The binder covered a largely hydrophobic patch on a DUF429 domain-containing protein from Desulfoluna, where helices and an adjoining loop presented leucine and aromatic side chains beside a stretch of exposed backbone. All structures and binding outcomes described here were computed, not measured.

Target sequence: MARFVGIDVQVKRPCCYAVSDEDGVIVGSGWFRDVLSFRDELERRFAGHALHVGIDACRVPLTTSRPWYWDRSKGRWRPKTHRDKGYGRHCEVVISALGLARPQWTPTLDAAPEWMKIGFSLFKSLDEIAVTHEAFPSAIYTLLHGNTDIRLTLDFSQFAPGPKDMLDACLLAASVRRFASGHGAEVGGGDGLGTIILPGPVPENSMPELFRWPGK

Starting minibinder, 93 residues: MSEAEKLLAEKMKELKEMRKEAEELIEENLPSAGPKSKQAMENLREFFDMSEKALSKLKSEEKISAYFGIYKNFISQMYAILKELLEEDKEAQ

This is the structural model for those sequences.
Amino acid sequence: MARFVGIDVQVKRPCCYAVSDEDGVIVGSGWFRDVLSFRDELERRFAGHALHVGIDACRVPLTTSRPWYWDRSKGRWRPKTHRDKGYGRHCEVVISALGLARPQWTPTLDAAPEWMKIGFSLFKSLDEIAVTHEAFPSAIYTLLHGNTDIRLTLDFSQFAPGPKDMLDACLLAASVRRFASGHGAEVGGGDGLGTIILPGPVPENSMPELFRWPGK
Amino acid sequence: MSEAEKLLAEKMKELKEMRKEAEELIEENLPSAGPKSKQAMENLREFFDMSEKALSKLKSEEKISAYFGIYKNFISQMYAILKELLEEDKEAQ
């Protein structure tokens, strides 16, 4: 049996999460500050379930400057120039180029803000007990607005203590559930720095070069 | 008033109209509602509170449209589920 977890990462307030069952019923929620304590609690509470976790955070920092930039006007990749900051991952470029959201371009670890470091830690720790996915609520909202026949199924009837401040966590849980059932897309990953999942299709056929990372 | 402010006002009005209908349903059925129905009523009210707060902060037409569409979708599902639970309560009596 599977459980689908959405995590909304925050710095000034505790991170929050929501858990969906296979039918889209929200069966858990809460707040946490300590990643390791949360991992242990999640594993204990949902022992015997396969965990799929969607995290609103960047999976990994860069180790080297980003070498390829997408030229929207020409529909092709160009090499980095000295004017380019060199931040961002392939998955973020795809999200941006599709017009789904404006990413906060992932930097190297030493330049990363605190919320990204929480995210890197979450992915590292939760990969030990779950299938983890990076997700991007703003991109999901935009994608679903453009695909009105896609409806995320959520049942909040048993949701206690309620969805307060957890709207994005609930969205992520539902999105991971839909992706895990085979009805979504996974973008990026050509640079080896992770992907971003979406609960619906992307127009890969109309821009195939965007989805293929240039390489040696 | 900007186009974004006009759209926001329109969507907030629609959301409040949806809330009024939900509150009427809750008031009519609360005395006889079972535990699942009461929890669903509380959750629906909290969802409206959260949605109104989140929507009111949006400043672009694109985000207002996209976020409202999802909020309306979730509210509609919760409302339909509440109605089903209330029918089950009546059949149990």

The binder met this surface with its second and third helices. Helix 2 lay along the target from Phe156 to Leu167, while helix 3 ran from the target helix bearing Tyr141 to the loop around Leu154. The starting design served as the first lead.

## Mutant 1: positions 65 and 67

The mutant carrying p.Ser65Leu and p.Tyr67Leu showed a large predicted loss in affinity relative to the current lead. On helix 3, Ser65 had only grazed target His145, whereas Tyr67 had hydrogen-bonded to target Ser138 and rested against Tyr141. The mutant could not be placed reliably on the target. Leucine lacks both the hydroxyl and the ring of tyrosine, a plausible cause, although added bulk at position 65 may also have mattered.

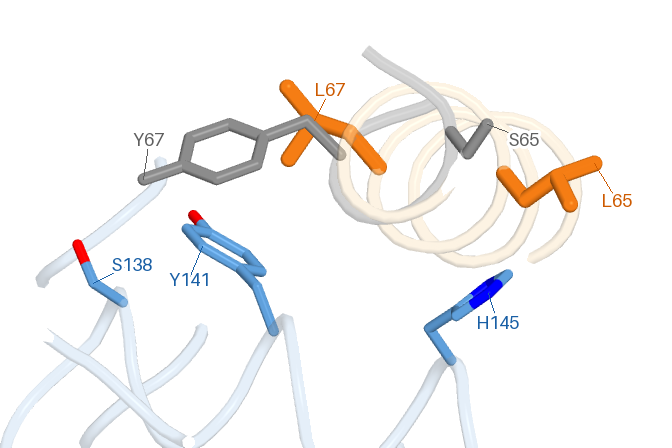
Binder mutations p.Ser65Leu and p.Tyr67Leu near target Ser138, Tyr141 and His145, with old side chains gray, new ones orange and target residues blue. Only one of the repeated predictions is pictured each time, with dashes for its possible hydrogen bonds; the text follows the consensus of the predictions, so the two can differ.

## Mutant 2: positions 67 and 71

Once p.Tyr67Lys and p.Tyr71Phe were made, the binder was predicted to grip far more loosely than the current lead. Both helix 3 tyrosines had leaned on target Tyr141, and Tyr71 had also reached target Leu167. No dependable binding mode emerged. Phenylalanine keeps the ring, so the flexible, charged lysine seemed the likelier problem, but neither mutation was tested alone.

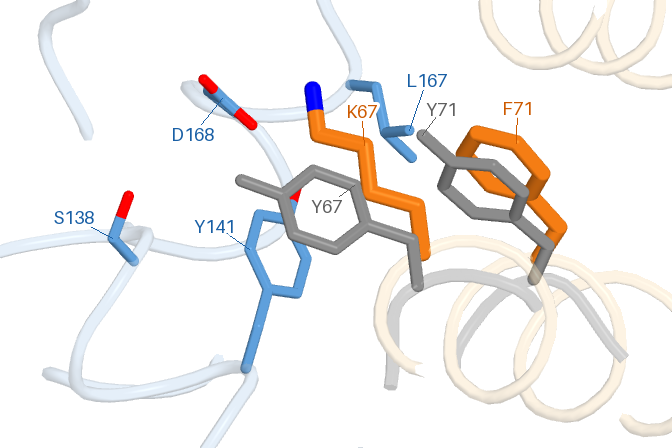
Mutations p.Tyr67Lys and p.Tyr71Phe beside target Ser138, Tyr141, Leu167 and Asp168.

## Mutant 3: position 70

The mutation p.Ile70Gly yielded a binder expected to hold the target much less firmly than the current lead. Ile70, on helix 3, had nestled against target Tyr141 and Leu144, and without it the binder's placement became uncertain. Glycine removes the hydrophobic side chain and also tends to destabilize helices, so either effect could explain the loss.

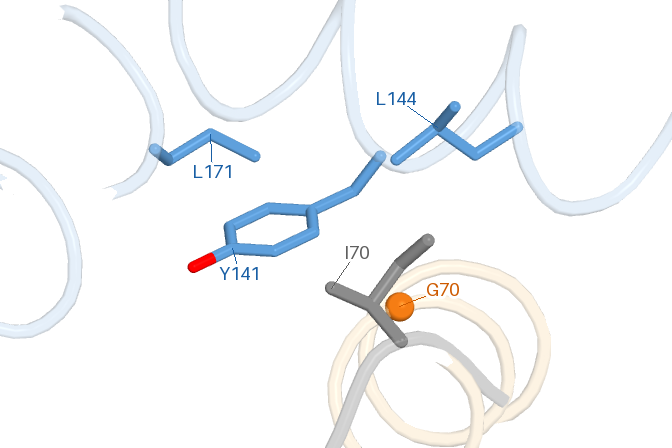
Mutation p.Ile70Gly with target Tyr141, Leu144 and Leu171.

## Mutant 4: positions 43 and 67

Pairing p.Asn43Glu with p.Tyr67His gave a steep fall in computed affinity from the current lead. Asn43, on helix 2, had hydrogen-bonded to the target backbone at Phe156, Ser157 and Phe159. Glutamate is longer and, when charged, cannot donate hydrogen bonds as an amide does, while histidine at position 67 may have fallen short of target Ser138. With no trustworthy complex to inspect, both explanations remained inferences.

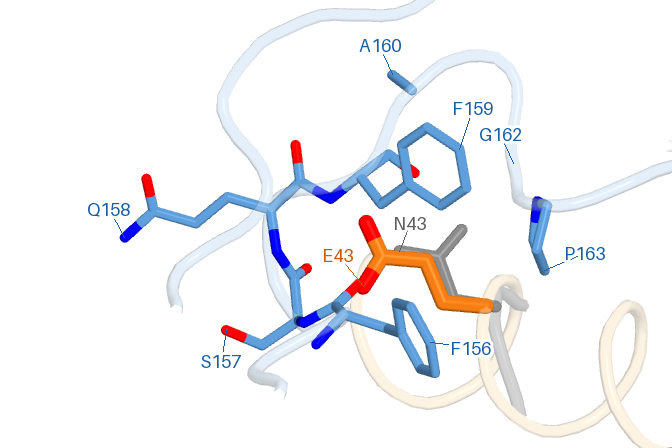
Mutation p.Asn43Glu, laid onto the earlier design's pose, with target residues including Phe156, Ser157 and Phe159.

## Mutant 5: positions 40 and 74

With p.Ala40His and p.Phe74Met in place, the modelled grip was far looser than that of the current lead. Ala40, on helix 2, had sat against target Ser157, and Phe74, on helix 3, had lodged among target Leu152, Leu154, Phe156 and Leu171. The new contacts could not be established. Methionine is hydrophobic but may have filled that pocket less well than a flat ring, or histidine may have crowded the loop.

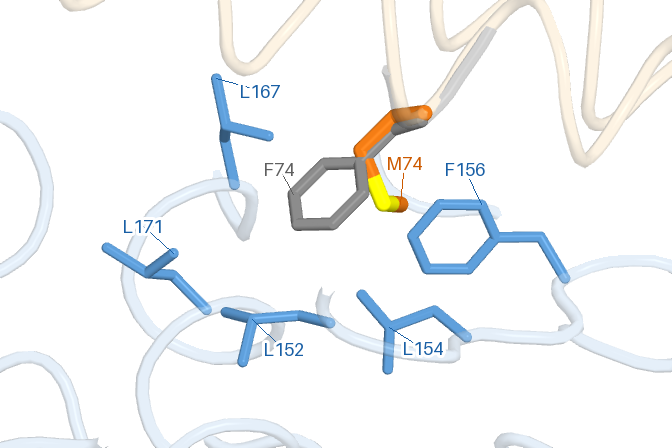
Mutation p.Phe74Met, superimposed on the earlier pose, among target Leu152, Leu154, Phe156, Leu167 and Leu171.

## Mutant 6: positions 40 and 67

Together, p.Ala40Val and p.Tyr67Leu yielded a binder predicted to hold much less firmly than the current lead. The original residues had touched target Ser157 from position 40, and Ser138 and Tyr141 from position 67, but the mutant found no convincing fit. Leucine at 67 had now fared badly with different partners, which strengthened the case for tyrosine without clearing valine, a branched residue less suited to helices than alanine.

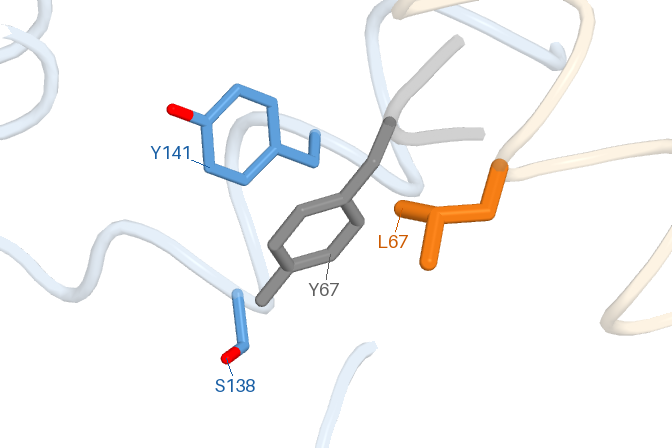
Mutation p.Tyr67Leu next to target Ser138 and Tyr141.

## Mutant 7: positions 70 and 74

The mutant combining p.Ile70Leu and p.Phe74Asp showed a large loss in predicted affinity against the current lead. These helix 3 neighbours had covered a hydrophobic stretch running from target Tyr141 and Leu144 into the pocket around Leu154. The mutant's position was unresolved. Burying a charged aspartate among leucines would be costly and probably outweighed the change of shape at position 70, though the effects were not separated.

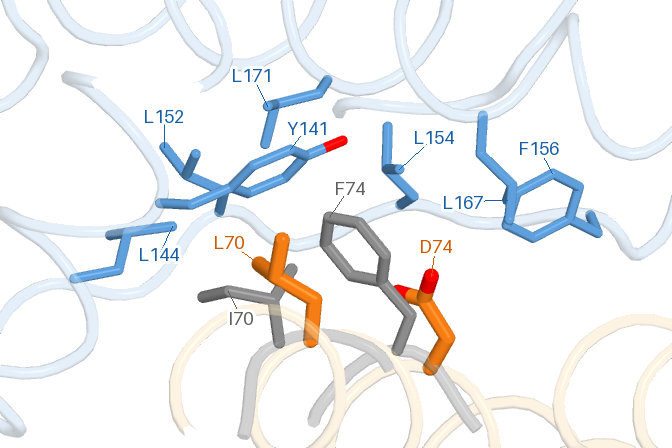
Mutations p.Ile70Leu and p.Phe74Asp with target residues including Tyr141, Leu144, Leu152, Leu154 and Leu171.

## Mutant 8: position 77

Once p.Gln77Trp was made, the binder was expected to grip far more loosely than the current lead. Gln77 had reached from helix 3 to hydrogen-bond with the backbone of target Leu152 and Leu154, and no reliable arrangement was found with tryptophan. The bulky indole lacks the paired donor and acceptor of an amide, so lost hydrogen bonds, crowding or both were probably responsible.

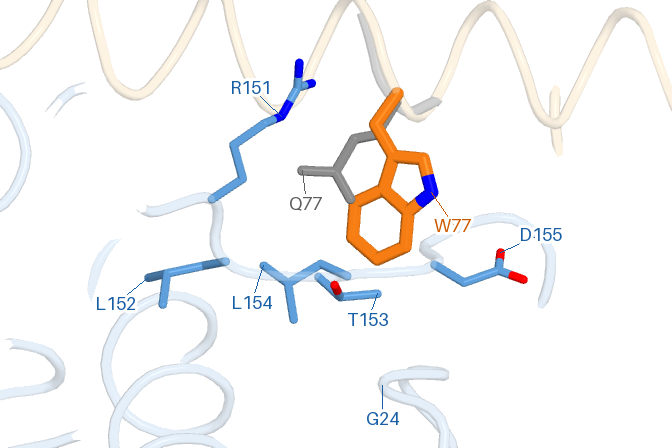
Mutation p.Gln77Trp, overlaid on the earlier pose, with target Gly24 and Arg151 through Asp155.

## Mutant 9: positions 50 and 77

Introducing p.Met50Tyr and p.Gln77Leu produced a binder whose computed hold was much weaker than the current lead's. Met50, on helix 2, had lain against target Pro163, Lys164 and Leu167, while Gln77 had bonded to the loop backbone. The new complex was too uncertain to interpret. A leucine side chain cannot form those hydrogen bonds, and a rigid tyrosine may have been too large for position 50.

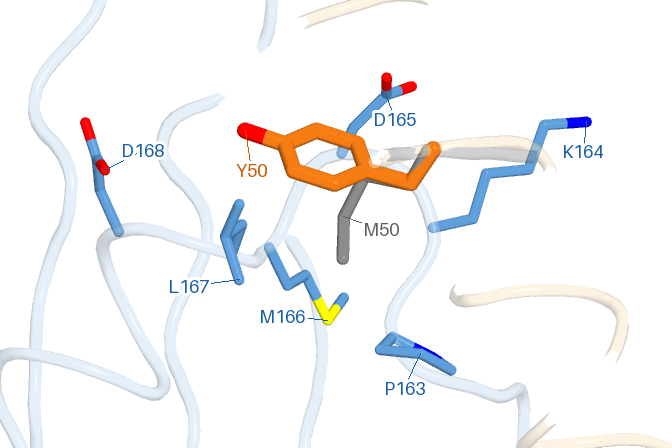
Mutation p.Met50Tyr, laid onto the earlier pose, beside target Pro163 through Asp168.

## Mutant 10: positions 43 and 81

For p.Asn43Gln with p.Ile81Met, the prediction was a sharp drop in affinity from the current lead. Asn43 had bonded to the backbone of the target loop, and Ile81, on helix 3, had touched target Asp155. Neither replacement could be located with confidence. Glutamine keeps the amide but carries it one carbon farther out, so reach may matter at position 43, although the methionine could also have caused the loss.

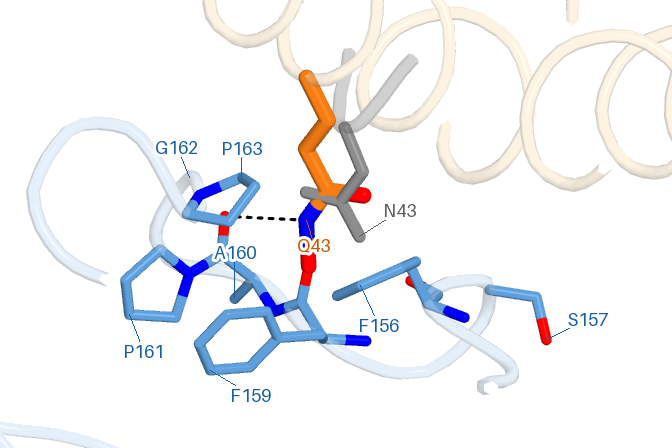
Mutation p.Asn43Gln with target Phe156, Ser157 and Phe159 through Pro163.

## Mutant 11: positions 40 and 62

Once p.Ala40Thr and p.Glu62Ser were made, the binder was predicted to grip far more tightly than the current lead, and both mutations were carried forward. Thr40 only brushed target Ser157, against which alanine had packed. On helix 3, Glu62 had grazed target Gly99 and Thr142, while Ser62 made no lasting contact. These contacts did not explain the gain, and neither mutation could be credited alone.

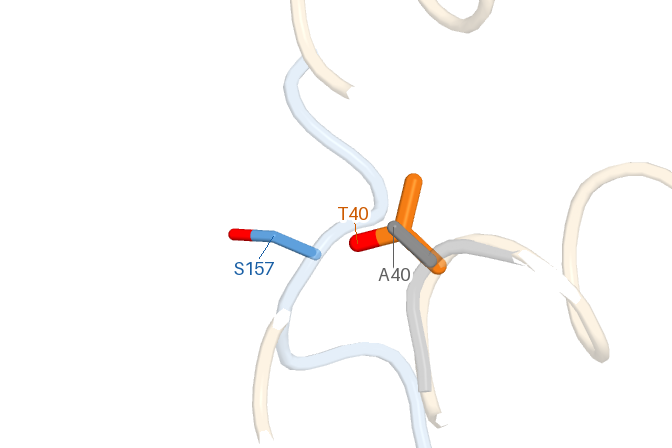
Mutation p.Ala40Thr beside target Ser157.

## Mutant 12: positions 77 and 80

Adding p.Gln77Asn and p.Ala80Glu yielded a binder modelled to hold much less firmly than the current lead, now mutant 11. Asn77 kept the hydrogen bond to the backbone of target Leu154 and touched Thr153, but lost the bond to Leu152, whose backbone instead paired with binder Asn73. Position 80, farther along helix 3, had no stable target contact before or after. The shorter amide probably spanned the loop less well, though an indirect effect of the glutamate remained possible.

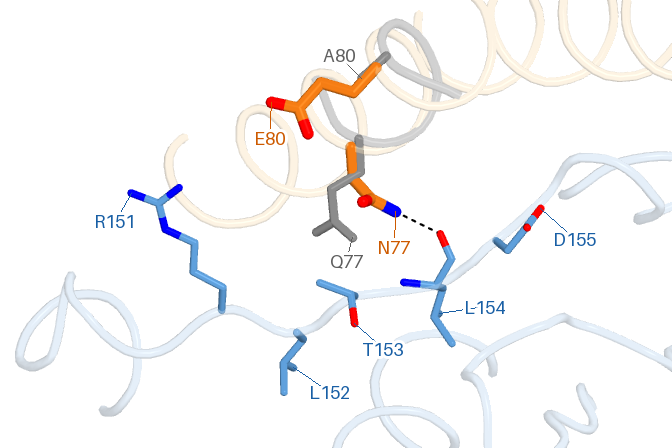
Mutations p.Gln77Asn and p.Ala80Glu with target Arg151 through Asp155.

## Mutant 13: position 50

The p.Met50Ser mutant showed a gain in predicted affinity over the current lead and replaced it. Met50 had rested against target Pro163, Lys164, Asp165 and Leu167. Serine kept the Leu167 contact and hydrogen-bonded to the backbone of Asp165, while binder Lys53, a turn along helix 2, gained a salt bridge to that same aspartate. The small hydroxyl side chain apparently suited this polar edge of the site and may have made room for the lysine.

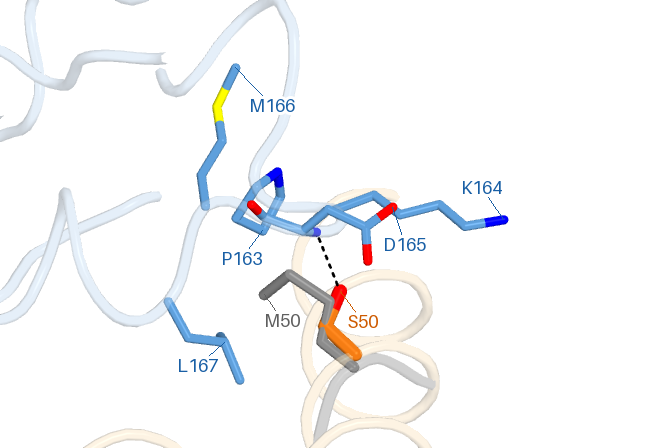
Mutation p.Met50Ser beside target Pro163 through Leu167.

## Mutant 14: position 30

After p.Leu30Glu, the expected grip was far looser than that of the current lead, now mutant 13. Leu30, on helix 1, had made no persistent contact with the target, yet the mutant could not be positioned reliably. Interface contacts therefore offered no explanation. One possibility was that the leucine helped hold the binder's own helices together and a charge disturbed that packing.

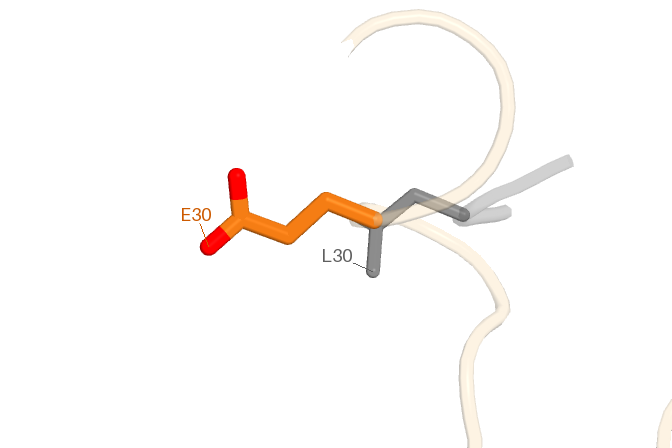
Mutation p.Leu30Glu, with no target residue near enough to be drawn.

## Mutant 15: positions 43 and 74

The pair p.Asn43Leu and p.Phe74His yielded a binder predicted to hold much less firmly than the current lead. In that lead, Asn43 had hydrogen-bonded to the backbone of target Phe156 and Phe159, and Phe74 had sat among target Leu152, Leu154 and Leu171. No credible complex was obtained for the mutant. A nonpolar residue facing exposed backbone and a polar ring facing leucines were both plausible mismatches.

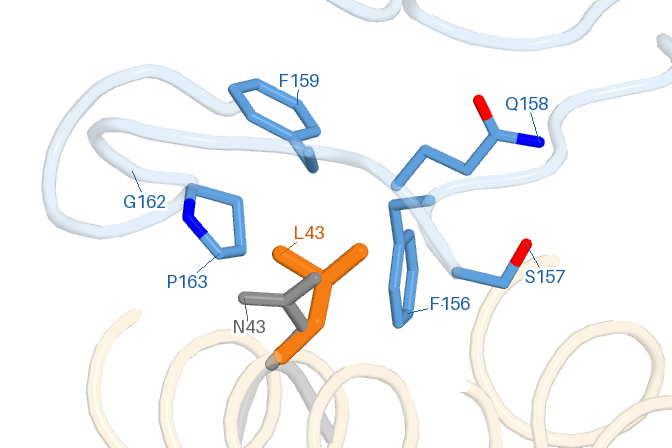
Mutation p.Asn43Leu, superimposed on the earlier pose, with target Phe156 through Phe159, Gly162 and Pro163.

## What the predictions favored

The best design was mutant 13, which carried p.Ala40Thr, p.Met50Ser and p.Glu62Ser. Its interface was modelled with confidence, and its predicted binding was far better than that of the starting design.

Final sequence: MSEAEKLLAEKMKELKEMRKEAEELIEENLPSAGPKSKQTMENLREFFDSSEKALSKLKSESKISAYFGIYKNFISQMYAILKELLEEDKEAQ

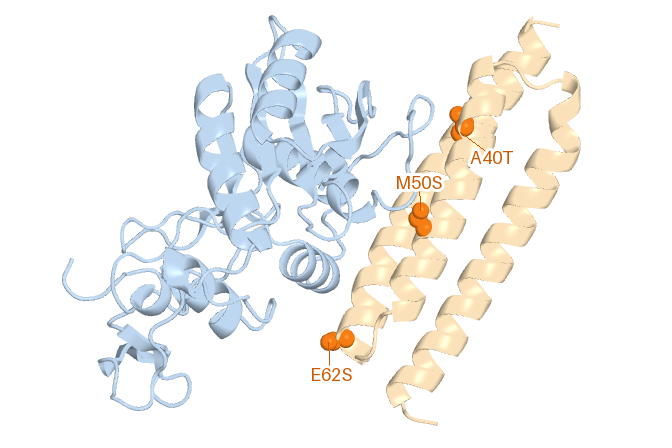
The whole final complex, with the target pale blue, the binder pale orange and side chains that differ from the start as orange spheres.

The predictions favored a hydrophobic centre, with binder Ile70 against target Tyr141 and Leu144, binder Phe74 among the target's leucines, and binder Tyr67 pairing a ring on target Tyr141 with a hydrogen bond to Ser138. Binder Phe47, Ala66, Tyr71, Met78 and Ile81 extended the packing. Of these residues, only Ile70 was mutated alone, so the other preferences rested on paired mutations or on contacts.

Along the target loop, the predictions favored polar side chains of suitable length: asparagine at binder position 43, glutamine at 77 and serine at 50, each bonding to backbone, with binder Lys53 meeting the charge of target Asp165. Binder Thr40 and Ser62 were favored as a pair, for reasons that stayed unclear.

The clearest things to avoid were glycine at 70, tryptophan at 77 and glutamate at 30, even though that last position lay outside the interface. Less directly, the predictions argued against replacing Tyr67, putting polar or charged groups at 74, and lengthening, shortening or removing the amides that met the target's backbone.